# Mutating a minibinder against lipoprotein LppI

The target was lipoprotein LppI from Mycobacteriaceae.

Target sequence: MPIDEAIKWIEAGPPIDAAQYHIALRGSVTTDLGDDIAFTTPAGTTCMTDAKHGAPGLACLVEFTNPPPRPPDVYGQWKGGWVDFDGGSVQVGSAHGDPGRFANGQGRELPYDTSLSFGDYRCRTDASALFCVNYAKQSAVRLSADGADAYACARQVTPPPGIGVQYVC

Starting binder sequence: QDFFDFDRLFRQLAAMIRRFQNGRLSEWDLLSFVRDIANDPRIRRNPRARRELRRILREHLPDYEEFREFIR

Co-folded model of the target and the binder:
Amino acid sequence: MPIDEAIKWIEAGPPIDAAQYHIALRGSVTTDLGDDIAFTTPAGTTCMTDAKHGAPGLACLVEFTNPPPRPPDVYGQWKGGWVDFDGGSVQVGSAHGDPGRFANGQGRELPYDTSLSFGDYRCRTDASALFCVNYAKQSAVRLSADGADAYACARQVTPPPGIGVQYVC
Amino acid sequence: QDFFDFDRLFRQLAAMIRRFQNGRLSEWDLLSFVRDIANDPRIRRNPRARRELRRILREHLPDYEEFREFIR
Repeated sequence: MPIDEAIKWIEAGPPIDAAQYHIALRGSVTTDLGDDIAFTTPAGTTCMTDAKHGAPGLACLVEFTNPPPRPPDVYGQWKGGWVDFDGGSVQVGSAHGDPGRFANGQGRELPYDTSLSFGDYRCRTDASALFCVNYAKQSAVRLSADGADAYACARQVTPPPGIGVQYVC
Repeated sequence: QDFFDFDRLFRQLAAMIRRFQNGRLSEWDLLSFVRDIANDPRIRRNPRARRELRRILREHLPDYEEFREFIR
């Protein structure tokens, strides 16, 4: 699918009020994220920004059927379903020191047939996948159980230590 | 006996610091990672590894109170 078709599909989703997506929920505890966003999909993908702590790009945890394997000699906790999409690159699989940005829980669910806009991003999900575009970089990602598909990010490069796979947009 | 590769560990840490400096890694993730290394017995028991970690923290994370006693 060309990126223009992905963007058109995302934009066909009626916009949802972003005000509901500035909180994280952990049990009965609600944490205000300020200008950062958090959301989940019905398929169980969870996403957040963390500009408050220096990482304004979108990060998601996805339950991949076949995640990138842990590289040898990587220190820390391996999260094969961790996806970083800052618009200029897509990184899949990452070593982390927990608890990180998801320490405060998860955001509210993004329903099917809507789209959520925040910063340079707009995201829409259906039953098969979550699609997100970054307008500033004219790049997009499709996240599903089958993997991460990057749009306008075709060049795969050697990732830095601690990262599984990297595409440059 | 597990042959722990300190050179690979510190290259990974350096890459994480660069990601943090470029706005691609949250401070929470970086500090949690460093805390795990600083408390790792293999690091604490090895004077050369402790010295290298101290050097990296002094250069890149000098103002974090939780590491002050380690880097003094």

Every structure and binding outcome here came from computational prediction, not from measurement.

## Helix 2 beside target Y75 and D98

D36L, in binder helix 2, was predicted to be helpful and became the baseline. Both residues made a backbone hydrogen bond to target Y75, so the contacts did not explain the gain. Leucine may have suited the space beside the tyrosine better than aspartate, whose charge is costly to shield from water.

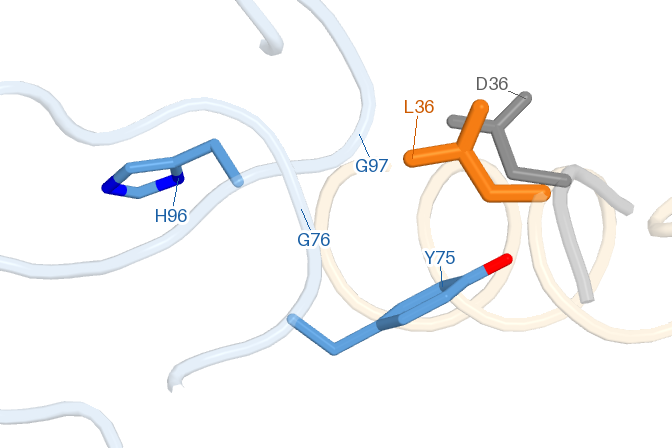
D36L is shown with the old side chain in gray, the new one in orange, and target Y75, G76, H96 and G97 in blue. Each close-up shows one of several predicted models, with close polar atoms joined by dashes; the text counts only contacts that most of the models share.

D29E, also in helix 2, left computed binding about level and was not kept. The aspartate lay near the like charge of target D98. The longer glutamate rested against target W82, H96 and G100, and formed a salt bridge with target R101 and a hydrogen bond to its backbone. Binder R19 also gained a salt bridge with target D84, yet these additions brought no net benefit.

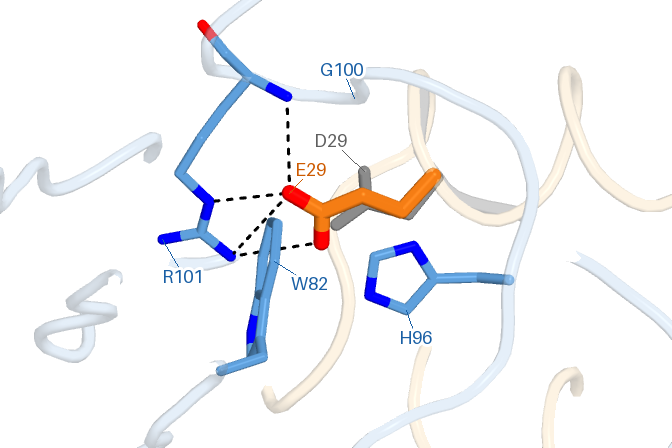
D29E is shown with target W82, H96, G100 and R101.

## Helix 4 and the target surface

H60N, in binder helix 4, was predicted to be harmless, and the baseline stayed. Neither histidine nor asparagine made lasting contact with the target, which probably explained the indifference.

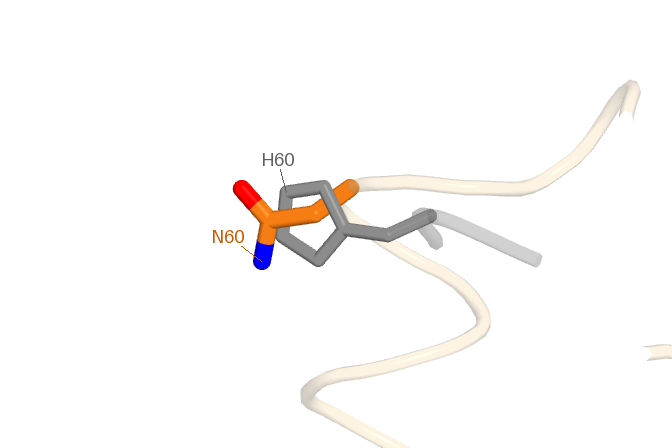
H60N is shown with no target residue near enough to draw.

The L53F variant, in the same helix, matched the baseline in silico and was set aside. Neither side chain engaged the target consistently. Binder W28 lost its contact with target G100 at no apparent cost.

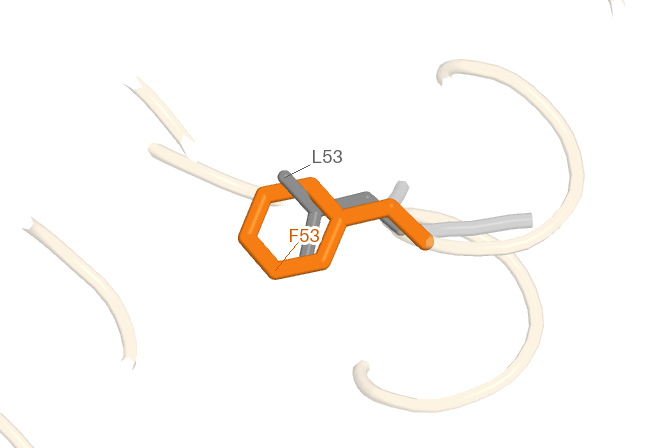
L53F is shown without target residues, as none lay nearby.

## Helix 2 along target Y75 and G97

With L36W in helix 2, computed binding went down, so leucine stayed. Tryptophan lay against target Y75, G76 and G97, but the backbone hydrogen bond to Y75 disappeared. The bulky indole may have pushed the helix out of position, and a new salt bridge between binder D29 and target R101 did not compensate.

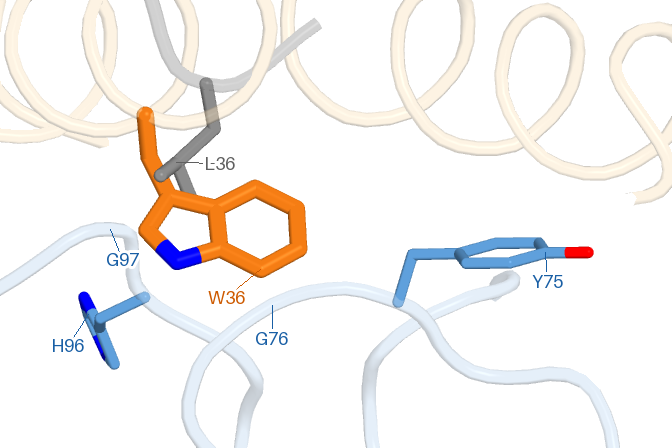
L36W is shown beside target Y75, G76, H96 and G97.

F33S, a turn earlier in the helix, was predicted to be very harmful and was discarded. Phenylalanine had pressed against target Y75, whereas the serine variant could not be placed reliably on the target. A small polar side chain probably left a gap where the ring had supported the interface.

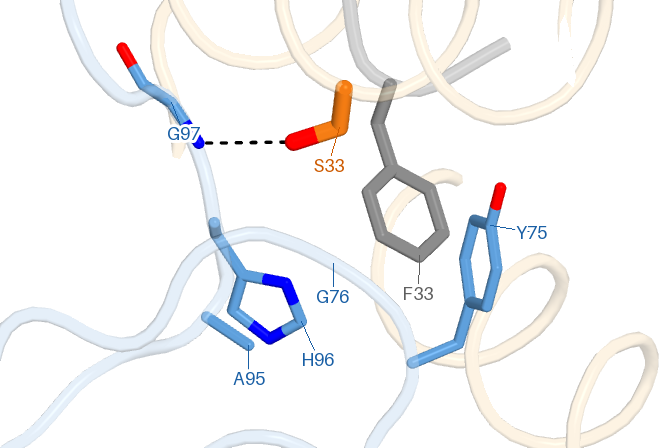
F33S is shown with target Y75, G76, A95, H96 and G97.

## The start of helix 2 near target H53

W28L outperformed the baseline in silico and was carried forward with D36L. Tryptophan had spread across target H53, G100, R101, A103 and N104, while leucine kept only H53, G100 and R101. Binder S26 now touched target R101, and binder D29 gained contact with target W82 and a hydrogen bond to the R101 backbone. Binder S32 lost contact with target D98. The more compact hydrophobic side chain may have let its neighbors settle closer to the target.

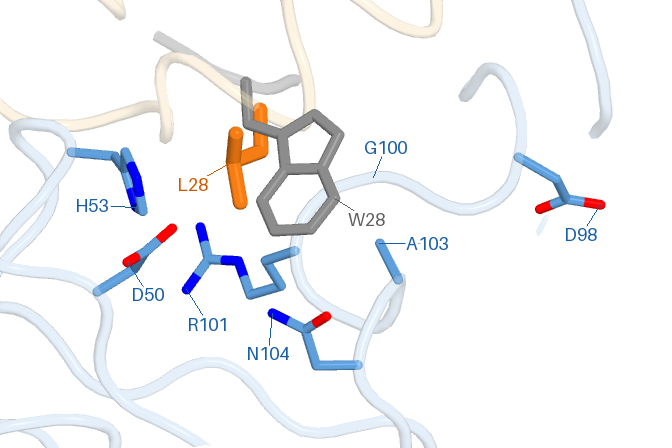
W28L is shown among target D50, H53, G100, R101, A103 and N104.

At the same position, L28D underperformed in silico, and leucine was retained. Aspartate still touched target G100 but lost H53 and R101, and it brought a negative charge close to target D50. Binder S26 and D29 stopped packing against target R101, as did binder F33 against target H96. Charge repulsion and the loss of hydrophobic surface were both plausible causes.

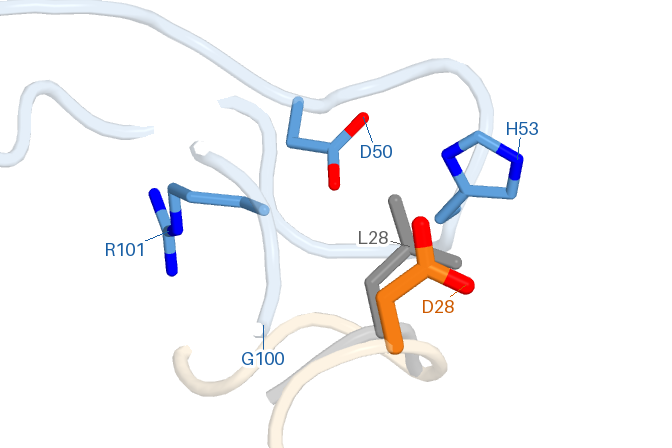
L28D is shown with target D50, H53, G100 and R101.

## Helices 1 and 2 around target A95 and H96

F33H, in helix 2, was predicted to be harmless but was not adopted. Histidine contacted target Y75 and H96, just as phenylalanine did in this baseline. Together with the serine result, this suggested that a flat aromatic ring mattered more here than strong hydrophobicity.

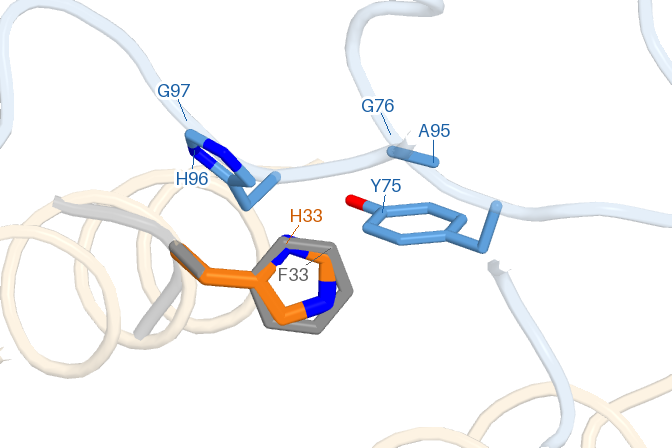
F33H is shown beside target Y75, G76, A95, H96 and G97.

Computed binding held steady with M16F in helix 1, so methionine stayed. It had only grazed target A95, whereas phenylalanine sat against both A95 and G162. Meanwhile, binder D29 lost contact with target W82, and binder F33 with target H96. The gains and losses may have cancelled out.

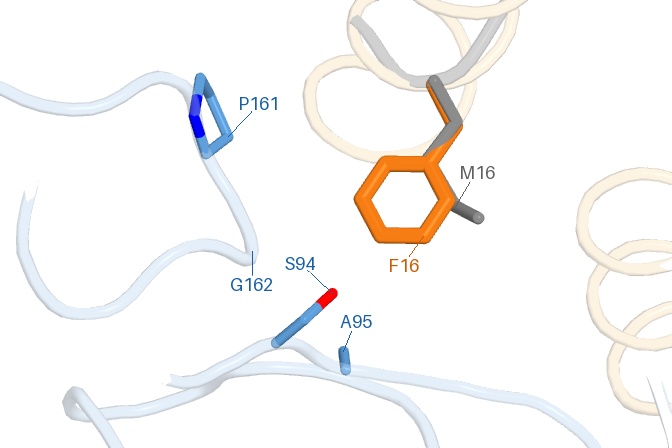
M16F is shown with target S94, A95, P161 and G162.

D29F, in helix 2, sent computed binding sharply down and was dropped. In this baseline, aspartate nestled against target W82, H96 and R101, with a salt bridge to R101 and a hydrogen bond to its backbone. The phenylalanine variant gave no dependable model of the complex. Its ring could form neither polar interaction and was probably too bulky for a site that had accepted flexible, acidic glutamate.

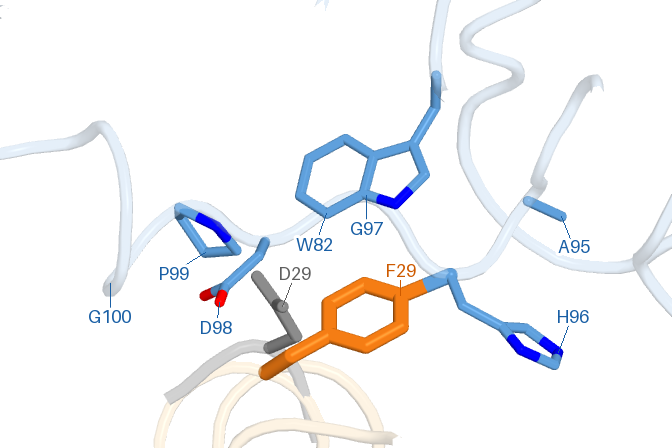
D29F is shown among target W82, A95, H96, G97, D98, P99 and G100.

## The target loops carrying Y75 and G100

L9V, in binder helix 1, performed like the baseline in silico and was not taken forward. Valine preserved leucine's contact with target Y75, suggesting that a shorter hydrophobic side chain was sufficient.

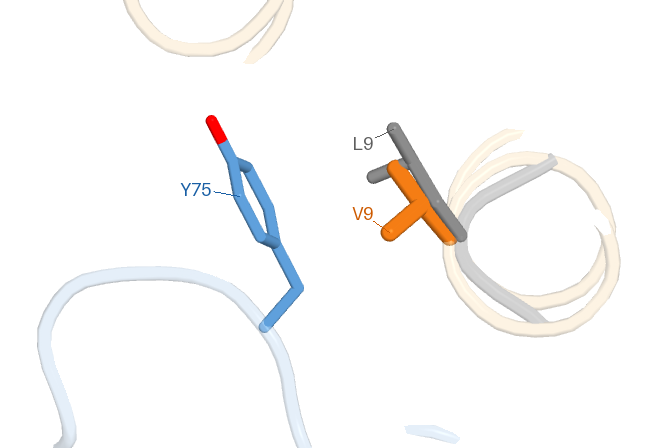
L9V is shown next to target Y75.

With S32H in helix 2, computed binding was essentially unchanged, and serine remained. Both residues touched target G97 and hydrogen-bonded to the backbone of target G100. Histidine also lay along target D98, P99 and G100, but binder D29 no longer packed against target W82 and R101, which may have offset the wider coverage.

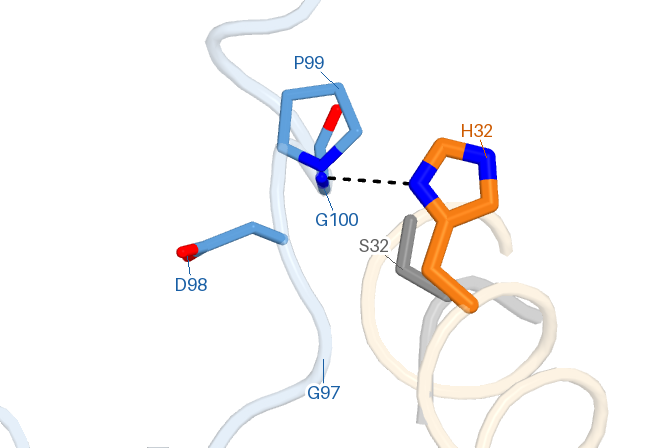
S32H is shown with target G97, D98, P99 and G100.

## Helix 1 and the target loop around P161

R19Y was predicted to be harmful, so arginine was kept. It had leaned on target I163, while tyrosine instead touched target P160 and hydrogen-bonded to target Q91. Binder M16 and S26 gained contacts with target H96 and H53, respectively, but binder Q12, A15 and S26 lost theirs with target G162, P161 and R101. Accommodating the rigid ring may have shifted helix 1 along the loop.

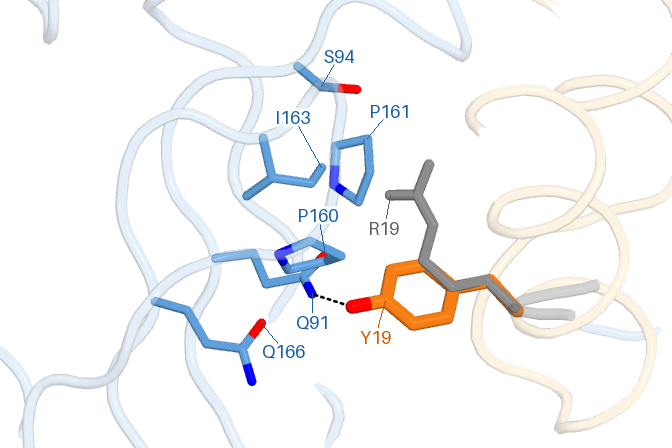
R19Y is shown with target Q91, S94, P160, P161, I163 and Q166.

R11K, in the same helix, was predicted to be harmless and left the baseline in place. Both side chains were positively charged and only brushed target P161. Binder D29 lost contact with target W82 without an evident penalty, so that contact alone seemed dispensable.

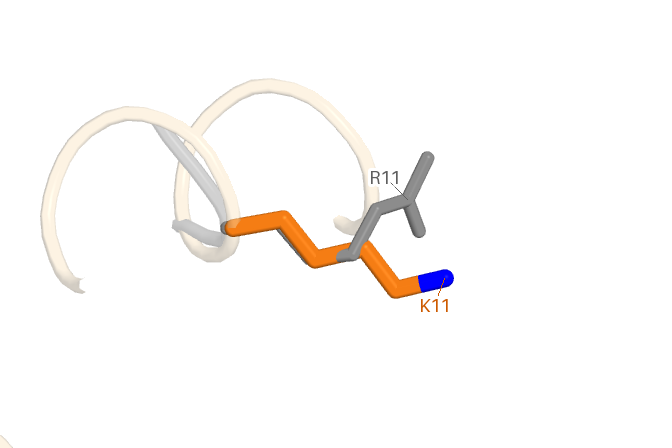
R11K is shown with no target residue within drawing range.

## The whole interface

The best design overall was D36L/W28L, which outperformed the starting binder in silico and had a confidently predicted interface.

Final binder sequence: QDFFDFDRLFRQLAAMIRRFQNGRLSELDLLSFVRLIANDPRIRRNPRARRELRRILREHLPDYEEFREFIR

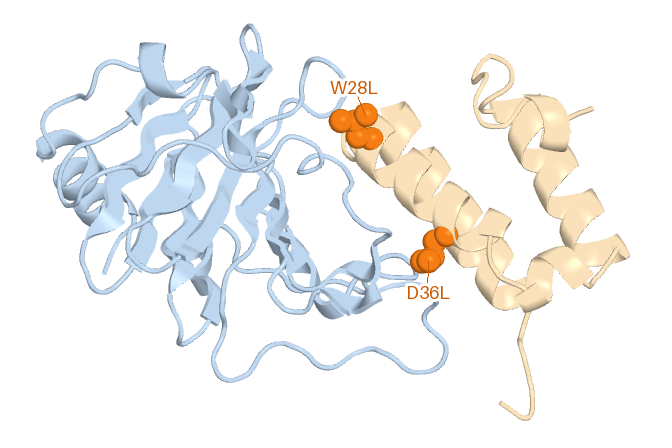
The final complex is shown with the target in pale blue, the binder in pale orange, and the side chains changed by D36L/W28L as orange spheres.

The predictions favored a binder that surrounded target Y75 with mostly hydrophobic side chains. Binder F4, L9, F33, L36 and I37 supplied these, while binder Q12 and D40 added hydrogen bonds. Binder position 33 appeared to need a ring, either phenylalanine or histidine, and position 9 accepted leucine or valine. At binder position 36, leucine did better than aspartate or tryptophan.

Around target H53 and R101, the predictions favored leucine at binder position 28 and an acidic residue at 29, where the final aspartate paired with R101. At binder position 19, arginine lying against target I163 was preferred to tyrosine. The model also included salt bridges from binder R8 and R24 to target D73 and D86, respectively, and a backbone hydrogen bond between binder E27 and target H53, although no mutation tested these.

The predictions argued most strongly against shrinking binder F33 to serine or replacing binder D29 with phenylalanine. They also disfavored tryptophan and aspartate at binder positions 28 and 36. Extra contacts from larger side chains at binder positions 16 and 32 brought no predicted gain, while both improvements came from placing a medium-sized hydrophobic residue on helix 2.